The target is a DNA methylase adenine-specific domain-containing protein.

Target sequence: MELTKLRDAMLKLFDCEKVEQLSEKIMGVVLSNDFEKMHKFVELIGNDLSIDHIQKVYQYYLADRKEKKQDYTPKSLAKLMASLAMPKDKKIIDMCAGSGALTIQAWNLDNNIVVECLEFDEAVIPFLLFNLQVRNIEGVVKQMDILENEIFNTYKITRTDKFGKVEKI

Starting binder: DDEEEEILEEIIEAAEDLLEESIENGMSLEEIFKELKEIYKKYGGNRKLAYKALRAVFVFLPAN

The predicted pose of the binder on its target:
Amino acid sequence: MELTKLRDAMLKLFDCEKVEQLSEKIMGVVLSNDFEKMHKFVELIGNDLSIDHIQKVYQYYLADRKEKKQDYTPKSLAKLMASLAMPKDKKIIDMCAGSGALTIQAWNLDNNIVVECLEFDEAVIPFLLFNLQVRNIEGVVKQMDILENEIFNTYKITRTDKFGKVEKI
Amino acid sequence: DDEEEEILEEIIEAAEDLLEESIENGMSLEEIFKELKEIYKKYGGNRKLAYKALRAVFVFLPAN
């Protein structure tokens, strides 16, 4: 899907007038576990859960232009790291998850992974949680400063028969 | 800034070395955070550059 069309479809789906509102609006969908909107999002992206479509919008429209250039390619790193041997218990840690692009690459290799995702930026947390929910990925998301080992918020995602259920703990 | 970019590249190289070591040795999360903090301090304590390097390099690990 073309990026401008994806942006407009997301704005419409999440009742946003501008992209800056996406983080807050998506968090509302996440915490209410609005599976209807999750289903509509999956239809919107043509059932292509193999790619972090939200990251494309976030990085292009919301990131600082200089930072966007410098932070350009979690996908190439995700592919490299996903080629590592998958642990027997399917548990992985994504230490700088962003919106979860690396975790999605691991999920592409094995849909039964259980994850611990760490992310500092509060504004990114809704995108990360939503990406995990629509893929029914079980795990924990911690908004935290890993340099100071300080946790600000913790979210649990429980696997269901369709979408992950999020609980702030 | 050319100085900031040089520091970022050094932090990236150090982070890549730590990543490889952590995988080879099965380092605990606490040990990894400790080493990341030492890298951050060694290169001037610039939190912005440290997190840029983390995003450019640091990647998921097996939990065990």

All structures and binding effects here are model predictions, and experiments might show something different.

## Round 1: G45R and L54I

The binder's G45, in a loop, has no steady target contact, while L54, in helix 3, rests on target C96 and I146. With G45R and L54I together, predicted binding rises.

I54 keeps both partners, and R45 grazes target E148. Elsewhere, binder K37 reaches target L147, and binder A56 forms a backbone hydrogen bond with target K75. Neither mutation can be credited alone. Both carry forward into the running best.

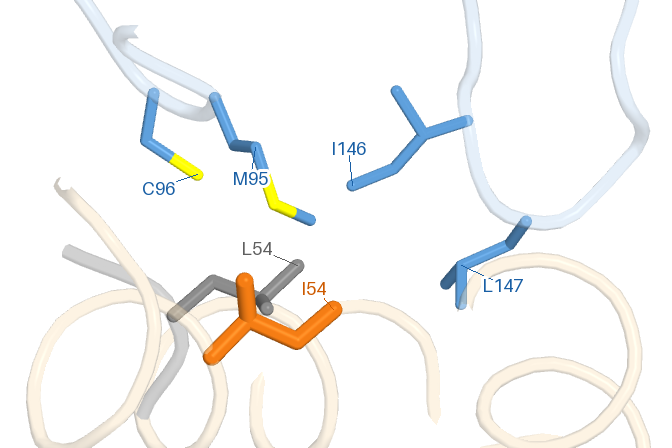
L54I beside target C96, I146 and L147, with the old side chain gray, the new one orange and target residues blue. Here and below, any dashes link polar atoms that lie close in one sampled model; the discussion ignores those that don't recur across predictions.

## Round 2: L36I, F60L and L61I

L36, in binder helix 2, brushes target M95 and L147. In the binder's strand, F60 lies among target L77, L80, I92, D94, L102, T103 and A106, while L61 touches target M95 and pairs backbones with I93. Predicted affinity improves with L36I, F60L and L61I.

I36 settles against L147, L60 touches fewer residues, and I61 adds side-chain contact with I93. Binder Y51 loses its hydrogen bonds to target D145 and I146. Better hydrophobic fit may outweigh the losses, though the individual effects cannot be separated. All three mutations are kept.

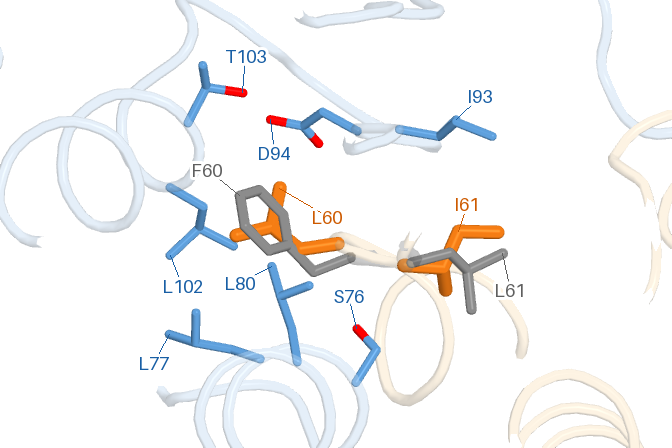
F60L and L61I near target L80, I93, D94 and L102.

## Round 3: L29K, K37W and R55M

Binder L29 touches target I93, K37 forms a salt bridge with target E148, and R55 lies against target C96. Together, L29K, K37W and R55M are predicted to be highly detrimental to binding.

The model finds no reliable bound arrangement. Placing a charge against I93 or removing the salt bridge could each be costly. The set is discarded.

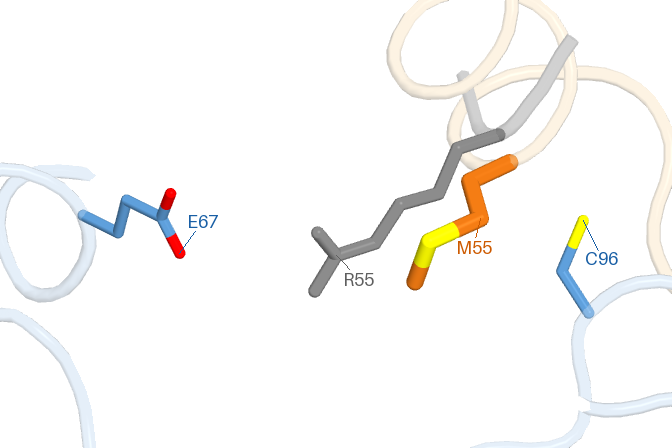
R55M with target E67 and C96.

## Round 4: I23Q

I23, in binder helix 1, leans on target K79. Relative to the running best, I23Q weakens the predicted association.

Q23 makes no lasting contact, and binder I36 and I61 lose touch with target L147 and M95, respectively. Isoleucine probably suits the hydrocarbon stem of K79 better than a polar amide does. I23 stays.

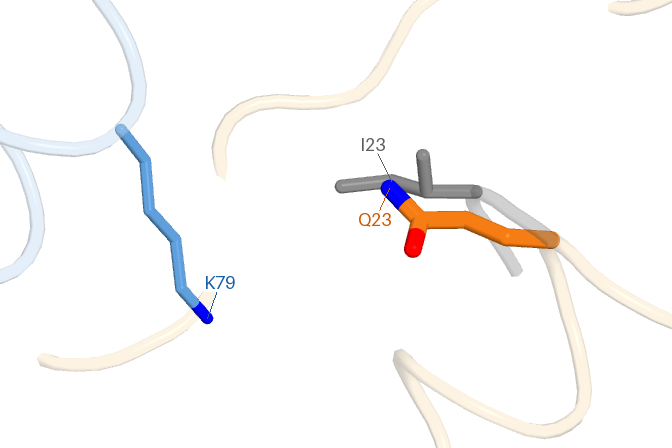
I23Q next to target K79.

## Round 5: I23P and R55P

Binder I23 and R55 are helical residues touching target K79 and C96, respectively. Evaluating I23P with R55P suggests much poorer binding.

The variant cannot be placed with confidence. Proline lacks the backbone NH needed for helical hydrogen bonding, so either mutation may distort its helix. Neither is kept.

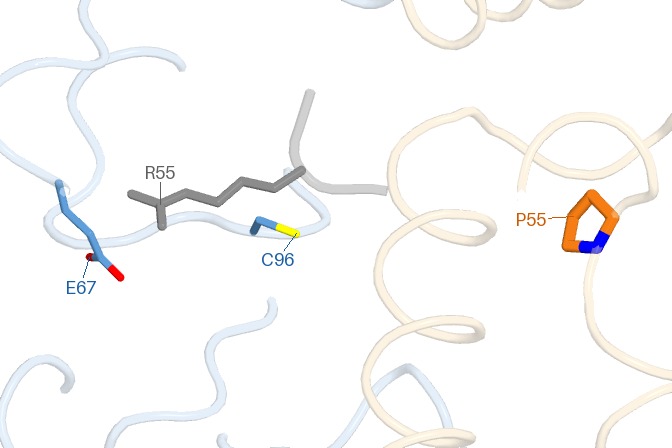
R55P near target E67 and C96, with the variant laid onto the earlier design's pose.

## Round 6: R47P

R47, in binder helix 3, forms a salt bridge with target D145 and lies along L147. With R47P, modelled binding drops sharply.

No dependable complex emerges. Proline removes both the charge and the long stem, and may also disturb the helix. R47 stays.

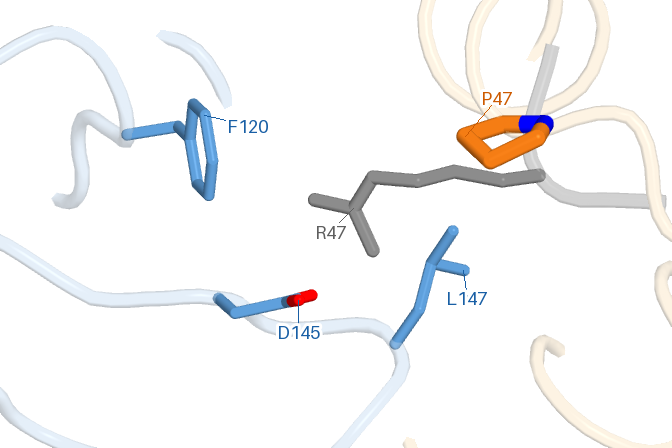
R47P beside target F120, D145 and L147.

## Round 7: V59G

V59 sits in the loop before the binder's strand. It touches target P74 and L102, and its backbone hydrogen-bonds to S76 and M95. Predicted affinity improves with V59G.

G59 gives up the side-chain contacts but keeps both hydrogen bonds. Glycine's flexibility may let the chain enter the strand with less strain. This variant becomes the running best.

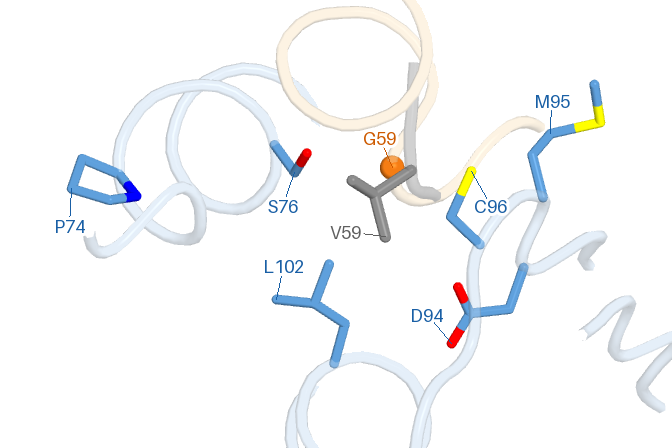
V59G among target P74, S76, M95 and L102.

## Round 8: Y40V

Y40, in binder helix 2, covers target L147 and E148. Applied to this binder, Y40V is predicted to be very harmful to binding.

V40 only skims L147, and binder I36 loses that residue too. New polar contacts, from binder R47 to target E148 and binder Y51 to target D145, do not compensate. Valine probably lacks the reach and flat face to cover L147. Y40 is retained.

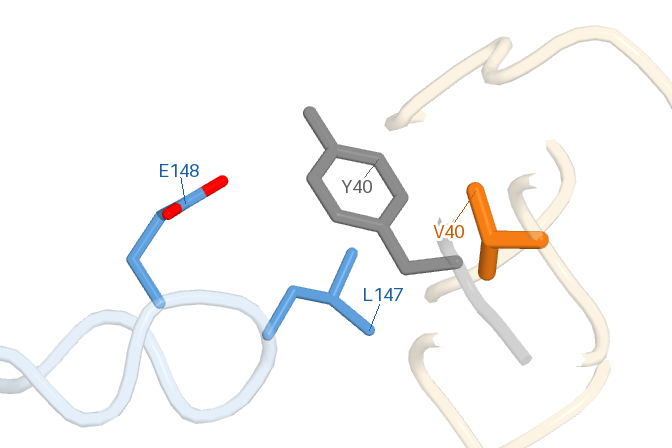
Y40V against target L147 and E148.

## Round 9: E16Q and Y40M

E16, in binder helix 1, forms a salt bridge with target K75, while binder Y40 rests on target L147 and E148. Compared with the running best, E16Q with Y40M greatly weakens the computed association.

The binder's placement becomes uncertain. Losing the charge pair, the ring or both could be responsible. The pair is dropped.

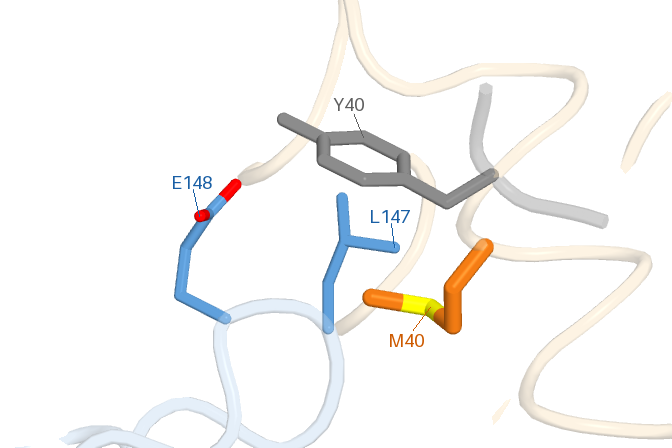
Y40M with target L147 and E148.

## Round 10: K42S and I54A

Binder K42 has no stable target partner, and I54 lightly touches target C96, I146 and L147. Modelling K42S with I54A suggests far poorer binding.

No convincing pose is found. Alanine may leave a gap between the binder's helices and the target, but serine also favors helices less than lysine, so the cause is unresolved. Both are set aside.

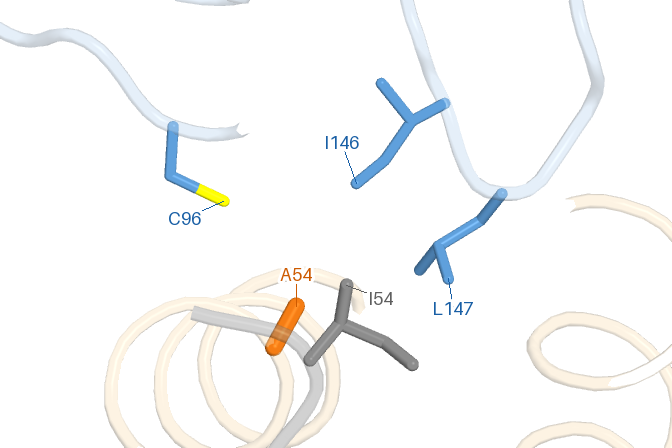
I54A near target C96, I146 and L147.

## Round 11: L60H

Binder L60 occupies a largely hydrophobic pocket formed by target L80, I92, D94 and L102. With L60H, predicted binding falls steeply.

The binder adopts a different pose, where H60 makes only glancing contact with target Q55, Y72, T73 and A101. The pocket probably accommodates a polar ring poorly. The running best is unchanged.

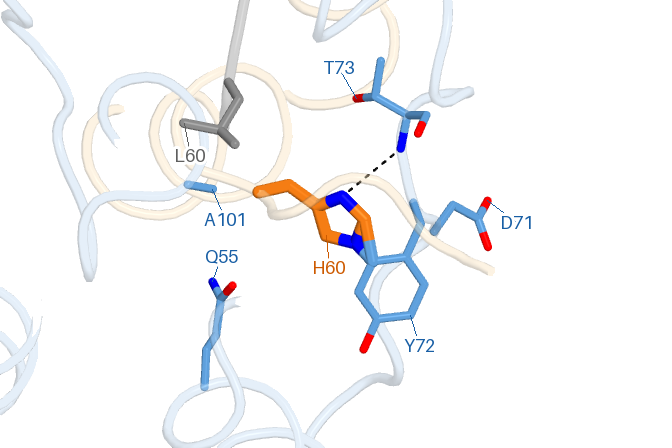
L60H near target Q55, Y72, T73 and A101, with the old binder laid onto the new pose.

## Round 12: F33Q, R55Y and L60H

F33, in binder helix 2, spans target M95, L118, M144, I146 and N149. Binder R55 touches target C96, and L60 sits in its pocket. Predicted affinity is severely compromised by F33Q, R55Y and L60H.

The model settles on no trustworthy complex. L60H was damaging alone, so this round says little about the other two mutations. None is kept.

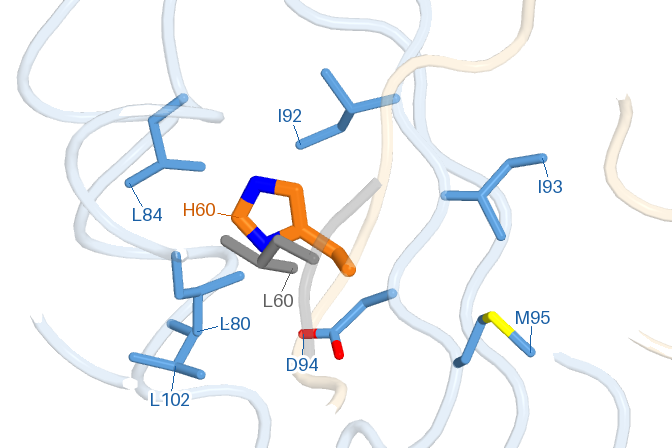
L60H among target L80, I92, D94 and L102.

## Round 13: Y40R

Binder Y40 lies over target L147 and the acidic E148. Y40R is predicted to be strongly detrimental to binding.

R40 touches L147 and forms a salt bridge with E148, but binder K37 loses its own bridge to E148. One charge pair thus replaces another, and a flexible chain probably covers L147 less well than a ring. Y40 stays.

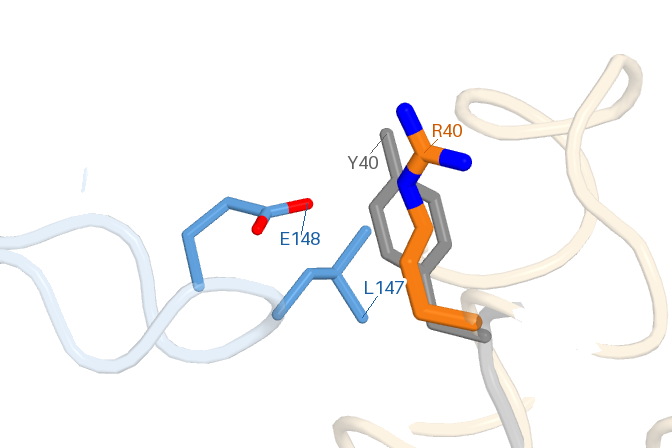
Y40R beside target L147 and E148.

## Round 14: Y40H

The binder's tyrosine on target L147 and E148 is changed again. Relative to the running best, Y40H leaves the predicted association about the same.

H40 contacts only L147, while binder R45 gains a salt bridge with E148 and binder Y51 a hydrogen bond to the target's I146 backbone. Read alongside valine, methionine and arginine, this suggests that a flat ring is what matters at position 40. With no clear gain, Y40 remains.

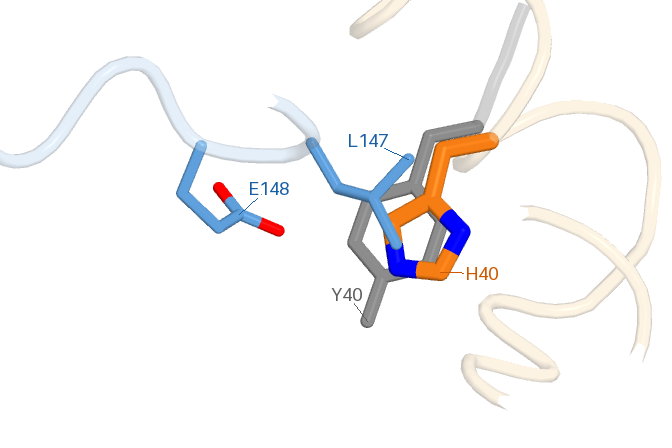
Y40H next to target L147 and E148.

## Round 15: F33W, R47I and A56M

Binder F33 sits on the target patch around M95 and I146, R47 pairs with target D145 and touches L147, and A56 meets target Y72. Assessing F33W, R47I and A56M together suggests much poorer binding.

The bound position is left undetermined. Larger side chains at 33 and 56 may crowd the interface, and isoleucine cannot replace the salt bridge. All three are rejected.

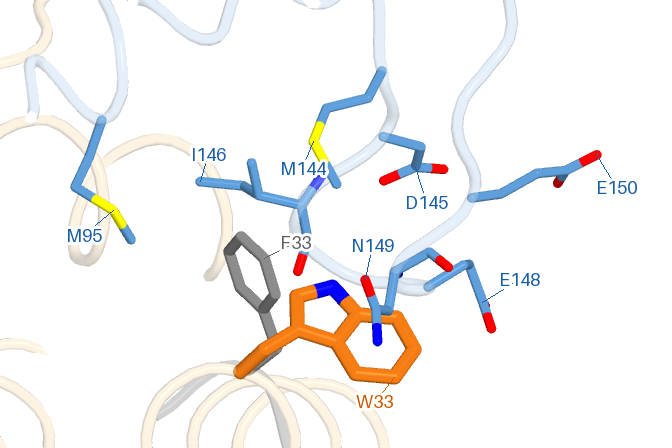
F33W near target M95, M144, I146 and N149, with the variant laid onto the earlier design's pose.

## Round 16: L19I

L19, in binder helix 1, just reaches target K79. With L19I, computed binding drops substantially.

I19 rests on target S76, while binder I36 loses target L147 and binder Y40 loses target E148. Branching close to the backbone may shift the helices, but the contacts do not readily explain so large an effect. L19 is retained.

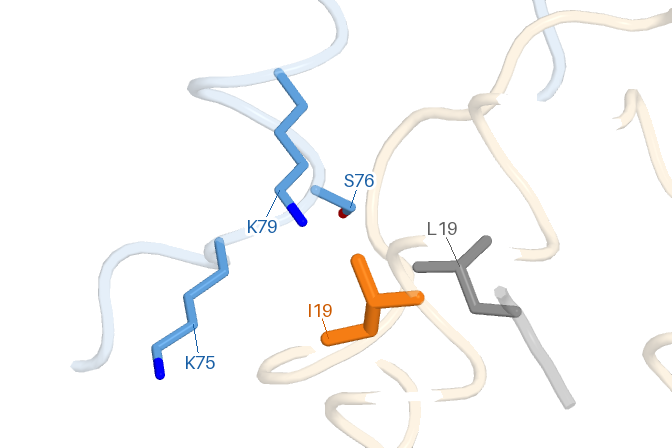
L19I with target K75, S76 and K79.

## Round 17: L60I

Binder L60 contacts target L80, I92, D94 and L102. Predicted affinity improves with L60I.

I60 keeps the last three partners, gives up L80 and gains a hydrogen bond from its backbone to target S76. Isoleucine stays hydrophobic, unlike histidine, and its β-branched shape favors strands, which may explain the gain. It joins the running best.

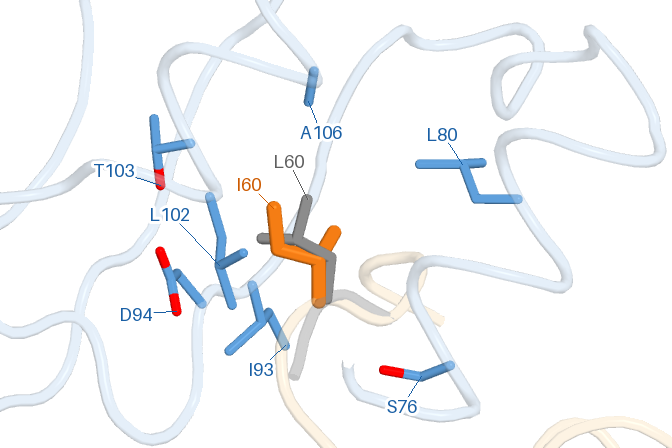
L60I among target S76, L80, D94 and L102.

## Round 18: I61L

Binder I61 pairs backbones with target I93, and its side chain lies on I93 and M95. Restoring the starting residue with I61L is predicted to be detrimental to binding.

L61 keeps the backbone bond but trades both side-chain contacts for target S76, and binder A63 loses its contact with I93. Isoleucine probably holds the strand more snugly, consistent with round 2. I61 stays.

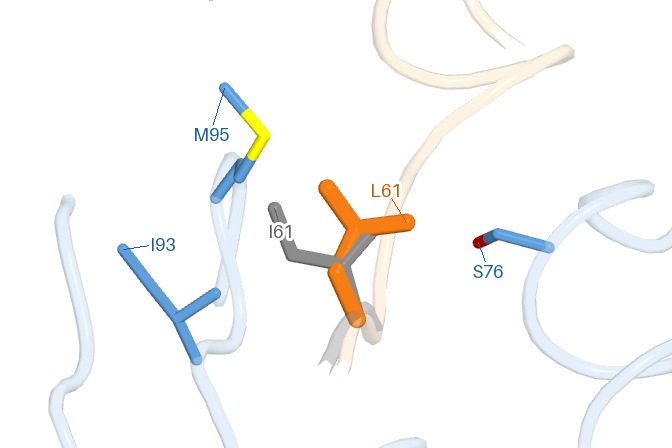
I61L beside target S76, I93 and M95.

## What the predictions favor

The best design comes from round 17 and carries L36I, G45R, L54I, V59G, F60I and L61I. It is predicted to bind far better than the starting binder, with a confidently modelled interface.

Final binder: DDEEEEILEEIIEAAEDLLEESIENGMSLEEIFKEIKEIYKKYGRNRKLAYKAIRAVFGIIPAN

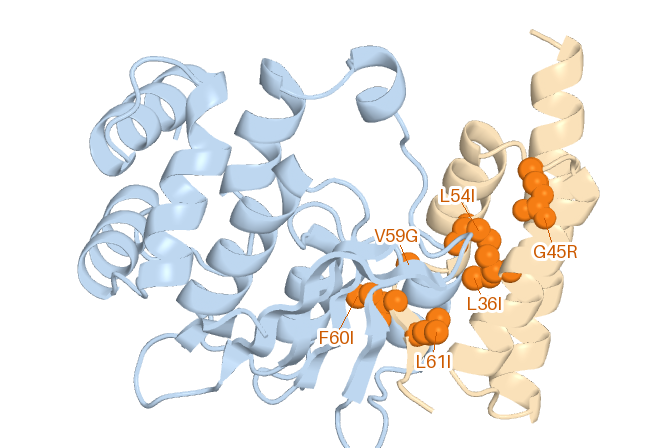
The final complex, with the target pale blue, the binder pale orange and side chains that differ from the start as orange spheres.

The predictions favor a short binder strand whose backbone pairs with target K91 and I93. It is best entered through glycine at 59, with isoleucine at 60 against target I92, D94 and L102, and isoleucine at 61 over target I93 and M95.

The binder's helices cover the neighboring hydrophobic surface. L29 and F33 lie over the target's M95 patch, though neither was changed alone, while I36 and a ring at 40, tyrosine or histidine, cover target L147. In helix 1, the model prefers leucine at 19 and isoleucine at 23. Around the edges, binder E16, K37 and R47 complement the charges of target K75, E148 and D145, and every variant that removed one of these pairs, always alongside other changes in chemistry, fared much worse.

The predictions argue against proline in the helices, histidine at 60 and giving up the ring at 40, even for a new salt bridge. Similar side chains are not interchangeable either: leucine and isoleucine give different predicted binding at 19, 60 and 61.